Interviewer: The target is 2-amino-4-hydroxy-6-hydroxymethyldihydropteridine pyrophosphokinase from Idiomarina, possibly just one domain of it.

Target sequence: MQKYLCSLGSNIEPQSHFPKARAALEALSGNISFSRNIPTRPVNMNTKRDFLNALFIIQTSMSAEQLKQEFNRIEEALGRDRSDPQRSFKDRTIDIDILGKVSDNPKVPDYLTSLLTDLGIAS

Starting minibinder sequence: QKFKPQKKKVKKGKYELEVEAELVELDGVEQIKMVQRDLKTGKIVTVYEPADEAELALPYLDKNGKLIGEAKVDLKNQTLSVDLSGLQ

Backbone model:
Amino acid sequence: MQKYLCSLGSNIEPQSHFPKARAALEALSGNISFSRNIPTRPVNMNTKRDFLNALFIIQTSMSAEQLKQEFNRIEEALGRDRSDPQRSFKDRTIDIDILGKVSDNPKVPDYLTSLLTDLGIAS
Amino acid sequence: QKFKPQKKKVKKGKYELEVEAELVELDGVEQIKMVQRDLKTGKIVTVYEPADEAELALPYLDKNGKLIGEAKVDLKNQTLSVDLSGLQ
């Protein structure tokens, strides 16, 4: 079993997509712990819409490569319908990244470091 | 009037779920922390949501991602409820 520190983000309808992303991640094997969600604003703001970001730890027997494949599948399922070309101008609905194994003390983006304490990780 | 820590344990058919919910403060903002434990598989899910007037719901999924139940916190009524009305 490995513990991976990961990030989760959404810039399209995050109030709808974050719960769907959490549900899909919960369906993966193992234990999962999410930080609180925080709003962020992109440099190029086109509306008053907030972007949401979170960190999470997933404990799983999957390799990083297997886990990345599962994350890609979730992003595709919640993101763009390939049969809808009108969706091509939108950013990602959900962005899920592996930051690294918790035991490796991976680098965390500065705007997310405050969330580490929610997960019991010293920052 | 503050939400007090609550724990519910529900068993239906082959499913057994334990959910805890409590109010915590993080960086000056009150949050509802919810911990869902699947007692058959040992799977644990932890989430936080801001403790405003919103209702917080946490789905309970089987190993294939099928929805089999839901845990809800109602901050207005200060209740935690767990429902296993899925496929069983």
């Amino acid at each position: 079993m490995q513990k991976y520190l990961c990030s989760l983000g959404s810039n399209i309808e995050p109030q709808s997509h974050f719960p769907k992303a959490r549900a899909a991640l919960e369906a993966l094997s193992g234990n999962i712990s999410f930080s609180r969600n925080i709003p962020t604003r992109p440099v190029n703001m086109n509306t008053k819409r907030d972007f949401l970001n979170a960190l999470f730890i997933i404990q799983t027997s999957m390799s990083a490569e297997q886990l990345k494949q599962e994350f890609n599948r979730i992003e595709e399922a919640l993101g763009r319908d390939r049969s809808d070309p009108q969706r091509s101008f939108k950013d990602r609905t959900i962005d899920i990244d592996i930051l690294g194994k918790v035991s490796d003390n991976p680098k965390v983006p500065d705007y997310l470091t405050s969330l580490l304490t929610d997960l019991g990780i010293a920052s | 009037q503050k939400f007090k820590p609550q724990k519910k344990k529900v068993k239906k058919g082959k499913y057994e779920l334990e959910v805890e919910a409590e109010l915590v403060e993080l960086d000056g903002v009150e949050q509802i922390k919810m911990v869902q434990r699947d007692l058959k598989t040992g799977k644990i899910v932890t989430v936080y949501e801001p403790a405003d007037e919103a209702e917080l719901a946490l789905p309970y999924l089987d190993k294939n991602g099928k929805l089999i139940g839901e845990a809800k916190v109602d901050l207005k009524n200060q209740t935690l409820s767990v429902d296993l009305s899925g496929l069983q």

Designer: All structures and binding effects here are computed estimates that only experiments could confirm.

Interviewer: The first candidate has P59->F, in the binder's fifth strand. What happens?

Designer: It is predicted to destabilize the complex. P59 grazes the target's E26, and with phenylalanine the binder has no reliable placement. In this sequence, the larger ring may be hard to fit beside the target's helix.

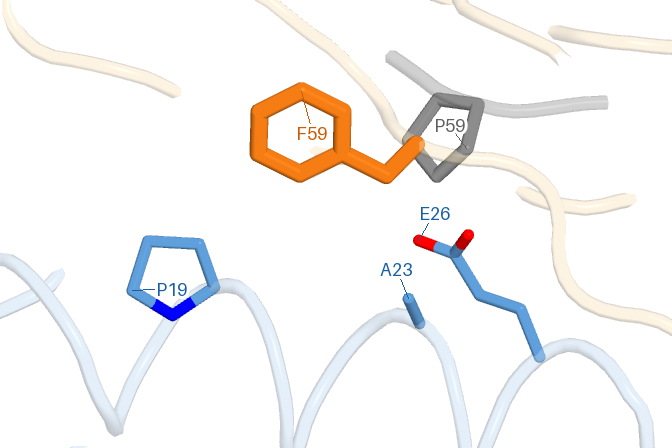
P59->F near target P19, A23 and E26, with the old side chain gray, the new one orange and target residues blue. In every panel, a dashed line is a polar contact in that particular model; the description keeps to bonds found in a majority of the models.

Interviewer: What about E18->V, in the second strand?

Designer: It is predicted to be harmless, with no real gain. Neither side chain keeps in contact with the target, so the starting design remains the current lead.

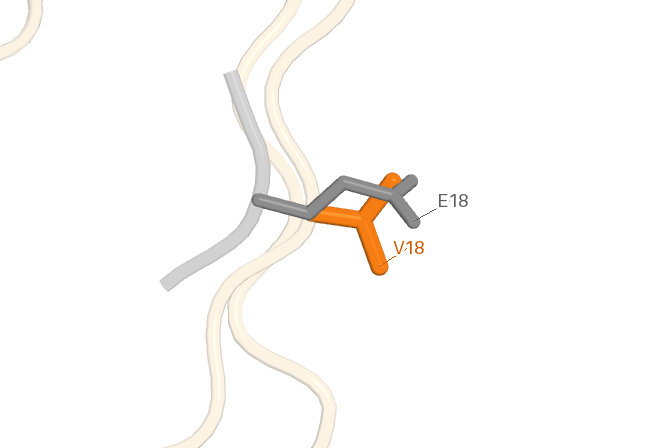
E18->V, with no target residue close enough to draw.

Interviewer: And L56->F, in the fifth strand?

Designer: The modelled interaction gets stronger, making this the current lead. Neither leucine nor phenylalanine touches the target consistently, so the contacts don't explain the gain.

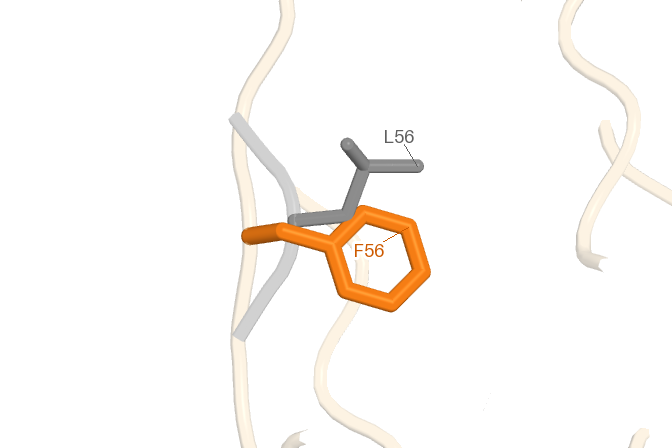
L56->F, with no target residue within drawing range.

Interviewer: How does E49->D, in the fourth strand, compare with that lead?

Designer: It is predicted to be harmful. E49 forms a salt bridge with the target's R22, whereas aspartate only brushes the target's N37. The charge is the same, but a side chain one carbon shorter apparently cannot reach the arginine.

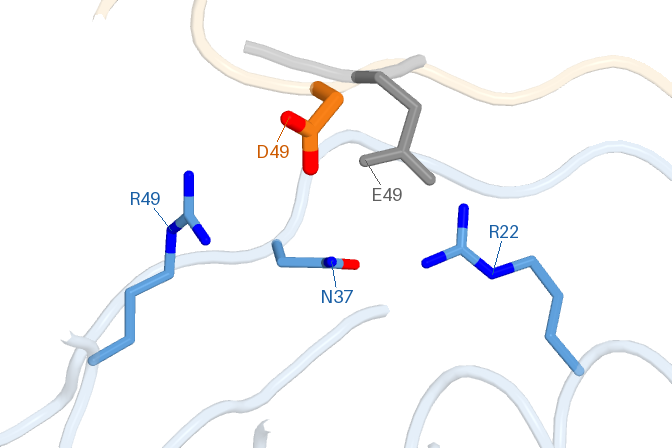
E49->D beside target R22, N37 and R49.

Interviewer: What does E53->F do, in a binder loop?

Designer: The modelled interaction weakens. Neither residue has a lasting target contact, but the binder's V47 loses its packing against target R22. The effect may be indirect, perhaps because an exposed loop suits a charged residue better than an oily ring.

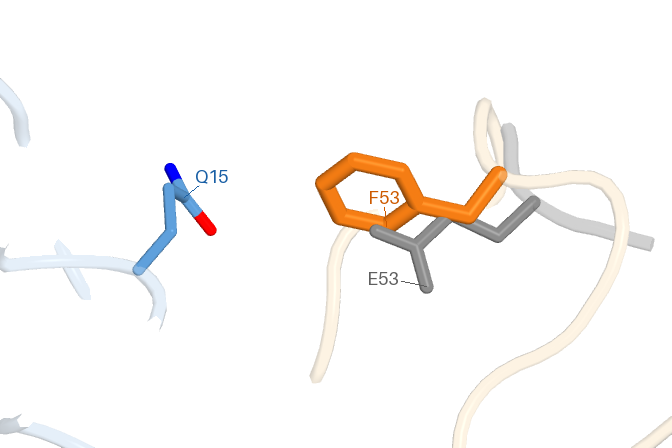
E53->F with target Q15.

Interviewer: What about P59->F now that F56 is present?

Designer: It is predicted to destabilize the complex severely. Proline lightly touches the target's A23 and E26, and the phenylalanine version again finds no dependable binding position. Even a lightly contacting residue may have little room to grow.

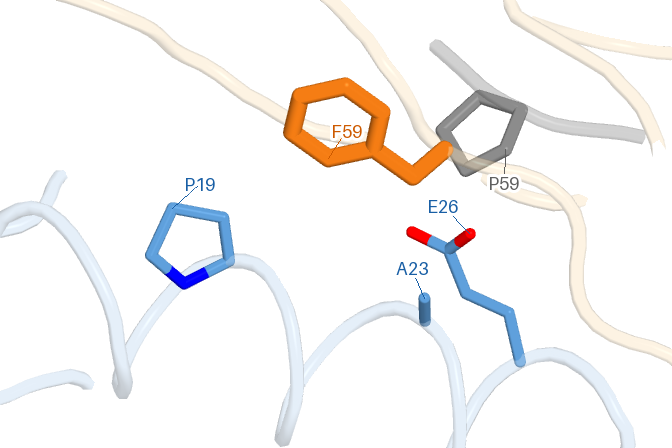
P59->F near target P19, A23 and E26.

Interviewer: How does E55->K fare, reversing a charge in the fifth strand?

Designer: It is predicted to be helpful and joins F56 in the current lead. Position 55 makes no steady target contact either way. However, the binder's P59 now rests against target E26, and its L67 against target A23, suggesting that the binder sits a little differently on the helix.

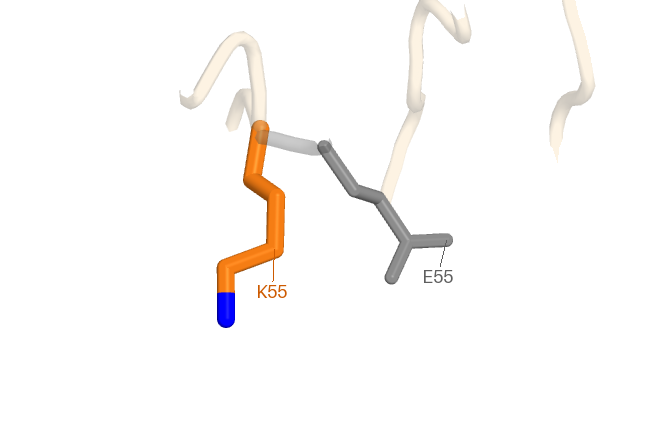
E55->K with the old binder overlaid on the new pose and no target residue close enough to draw.

Interviewer: And the binder's Q36->R, in the third strand?

Designer: The modelled interaction is essentially unchanged, so the mutation is left behind. Arginine turns a glancing contact with target E26 into a salt bridge. Binder L26 gains a backbone hydrogen bond to target R36, Q31 leans on that same arginine, and K43 meets target E26. Meanwhile, binder I44 and L61 lose their packing against target N31 and A27, respectively. The gains and losses may cancel.

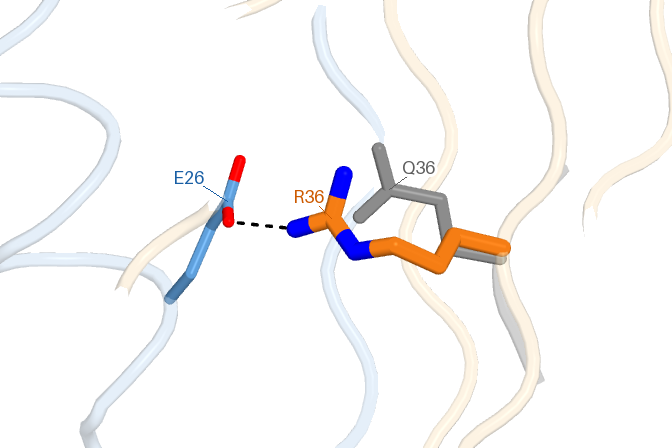
The binder's Q36->R beside target E26.

Interviewer: What does P59->F do with both K55 and F56 in place?

Designer: The modelled interaction gets much weaker. Proline lies against target E26, while phenylalanine lies against target P19. Binder Q31, K43 and V47 gain packing, but K43 loses its hydrogen bond to the backbone of target G30, and L61 and L67 leave target A27 and A23. The ring seems to shift how the binder meets the helix.

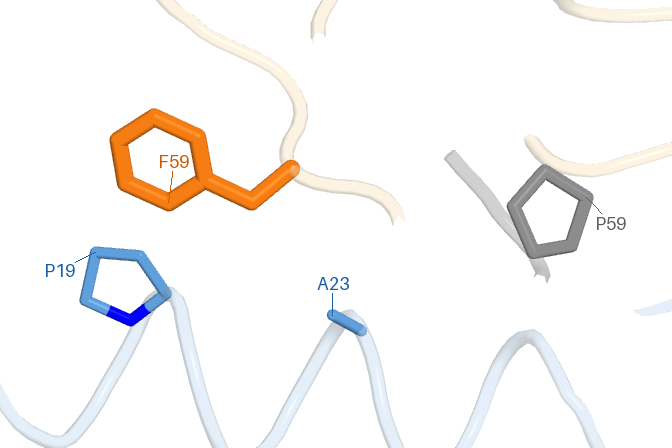
P59->F near target P19 and A23, with the old binder overlaid on the new pose.

Interviewer: What about D27->Q, in the loop after the second strand?

Designer: It is predicted to be very harmful. D27 nestles against target R36 and forms a salt bridge with it. With neutral glutamine, the binder's placement becomes uncertain, which suggests that this charge pair is an anchor.

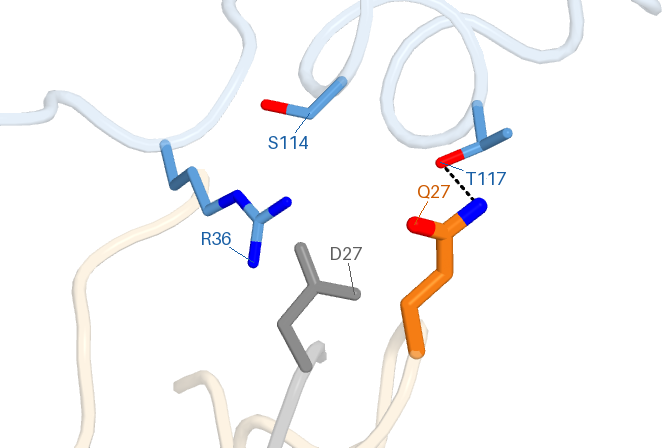
D27->Q near target R36, S114 and T117.

Interviewer: How does the loop mutation E53->F fare in the current lead?

Designer: It is predicted to destabilize the complex greatly. E53 still has no regular partner on the target, yet phenylalanine leaves no trustworthy bound arrangement. No direct contact accounts for that.

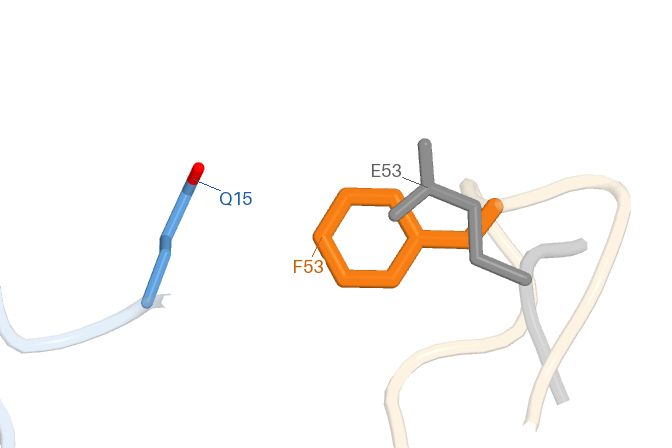
E53->F shown with target Q15.

Interviewer: And V47->K, in the fourth strand?

Designer: This is predicted to stabilize the complex, and it becomes the current lead. Valine touches target R22. Lysine keeps that contact, extends along target F34 and E26, and forms a salt bridge with E26. Its long hydrocarbon stem and positive tip seem well matched to this partly oily, partly charged patch. Binder Q31 also gains contact with target R36, though I44 loses packing against target N31, L61 against A27, and L67 against A23.

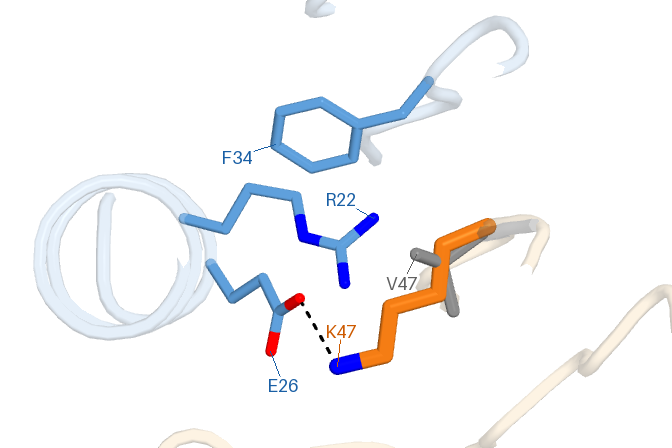
V47->K among target R22, E26 and F34.

Interviewer: What happens next door, with Y48->R?

Designer: The modelled interaction becomes far weaker. Y48 lies against target S35 and R36 and makes a backbone hydrogen bond to target R22. With arginine, no convincing pose emerges. Replacing an aromatic ring with a positive charge beside R36 probably costs packing and adds repulsion.

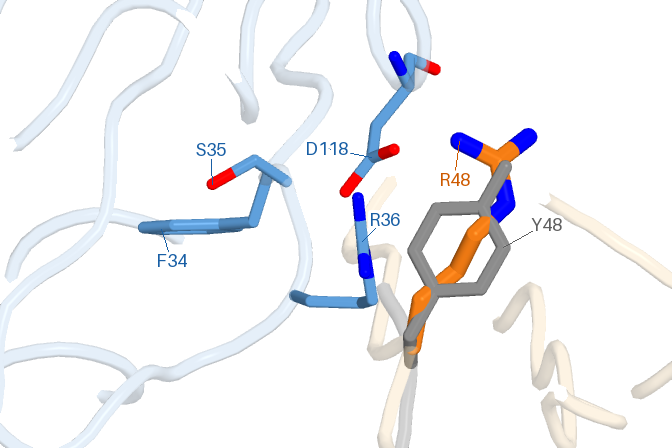
Y48->R overlaid on the earlier design's pose, near target F34, S35, R36 and D118.

Interviewer: What about P59->F alongside K47?

Designer: Here it is predicted to be harmless, though no improvement, so proline stays. Its packing against target E26 gives way to faint phenylalanine contacts with A23 and E26. The cost of the ring therefore seems to depend on the surrounding sequence. Perhaps K47 holds this region well enough to tolerate it.

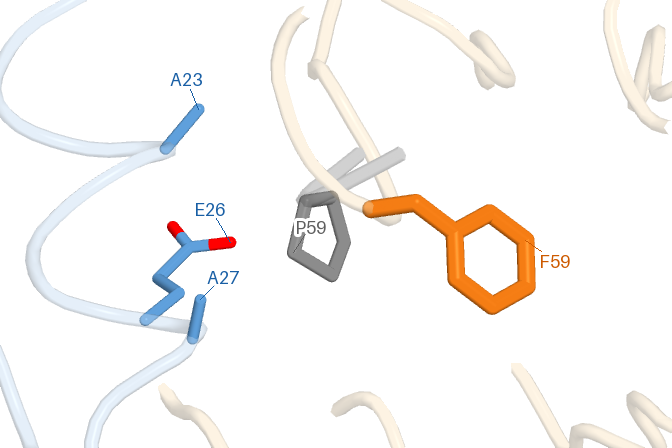
P59->F near target A23, E26 and A27.

Interviewer: And L67->E, in a binder loop?

Designer: A large destabilization is predicted. Leucine rests against target K20, but glutamate merely skims P19 and forms no salt bridge with the lysine. Binder K43 loses hydrogen bonds to the backbone of target L28 and G30, and K47 loses packing against target E26. Y48 gains packing and a hydrogen bond at target D118, evidently too little to compensate. Leucine may suit the hydrocarbon part of K20 better than an acid does.

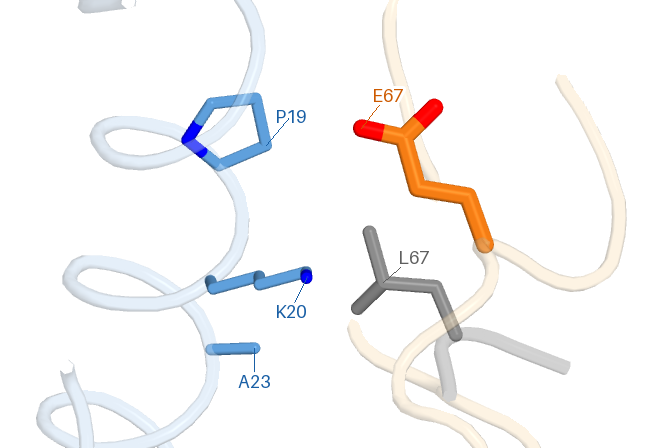
L67->E near target P19, K20 and A23.

Interviewer: How does L26->I fare, in the second strand?

Designer: It is predicted to be helpful and is carried into the current lead. Both side chains sit against target R36, so the contacts offer no clear explanation. Isoleucine branches close to the backbone, which generally favors strands, and it may steady the region next to binder D27.

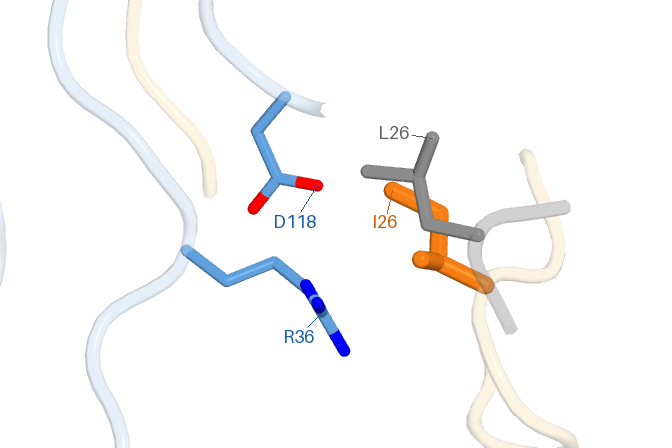
L26->I beside target R36 and D118.

Interviewer: What does I44->E do, in the fourth strand?

Designer: The modelled interaction weakens sharply. Both versions make the same backbone hydrogen bonds to target N31 and I32, so lost bonds are not the explanation. Glutamate is charged and less inclined to form strands, and it may support this pairing less well.

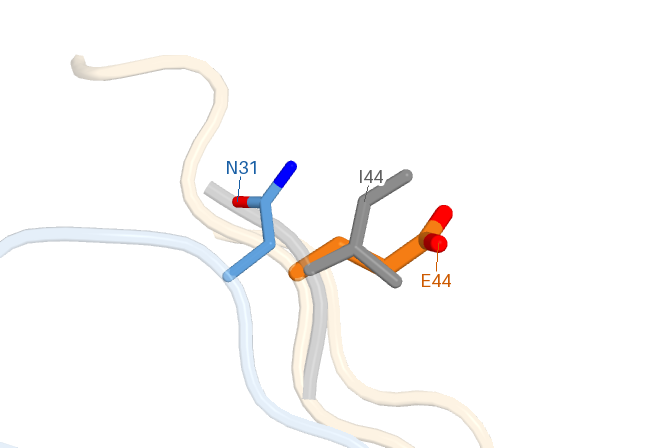
I44->E beside target N31.

Interviewer: And E49->T, farther along that strand?

Designer: It is predicted to be strongly harmful. The salt bridge with target R22 disappears, and threonine finds no stable replacement contact, although binder I44 regains packing against target N31. Together with the aspartate candidate, this suggests that position 49 needs both negative charge and reach.

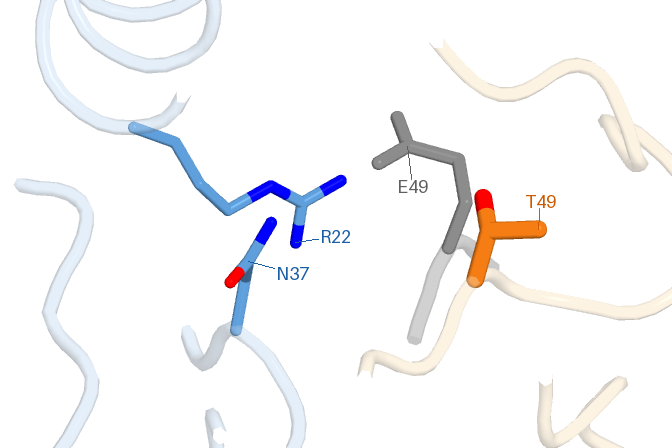
E49->T near target R22 and N37.

Interviewer: What about D27->Q with I26 beside it?

Designer: It is predicted to destabilize the complex badly. Aspartate's salt bridge with target R36 is removed, and the binder again lacks a well-defined position. Glutamine can form hydrogen bonds, but that apparently does not replace the charge.

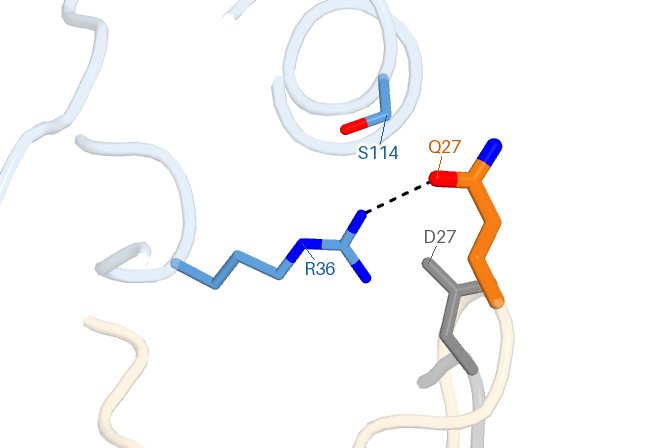
D27->Q near target R36 and S114.

Interviewer: Which design comes out best overall?

Designer: The one combining L26->I, V47->K, E55->K and L56->F. Its modelled interaction is far stronger than the starting design's, and its interface is predicted with confidence.

Final sequence: QKFKPQKKKVKKGKYELEVEAELVEIDGVEQIKMVQRDLKTGKIVTKYEPADEAKFALPYLDKNGKLIGEAKVDLKNQTLSVDLSGLQ

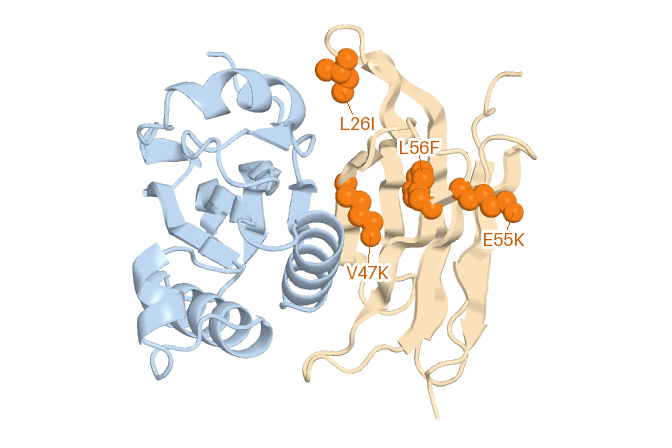
The whole final complex, with the target pale blue, the binder pale orange and side chains that differ from the start as orange spheres.

Interviewer: What does this target want from a binder?

Designer: The predictions favor a strand that pairs with the target's own. Binder I44 and T46 hydrogen-bond through their backbones along target N31, I32 and F34. V45 fits against target E26 and I32, while K43 donates hydrogen bonds to the backbone of target E26, L28 and G30.

Around that strand, they favor well-placed charges: aspartate at binder position 27 for target R36, glutamate at 49 for target R22, and lysine at 47 for target E26. Binder I26, Q31 and aromatic Y48 surround R36, while compact P59 and nonpolar L61 cover the target's helix at P19, A23 and A24. K55 and F56 are also favored, apparently through indirect effects.

The predictions argue against neutralizing binder D27, shortening or neutralizing E49, putting arginine at 48, or replacing I44 or L67 with glutamate. Phenylalanine is disfavored at 53 and is at best tolerated at 59. An added salt bridge, as at binder position 36, need not strengthen the modelled interaction when contacts elsewhere are lost.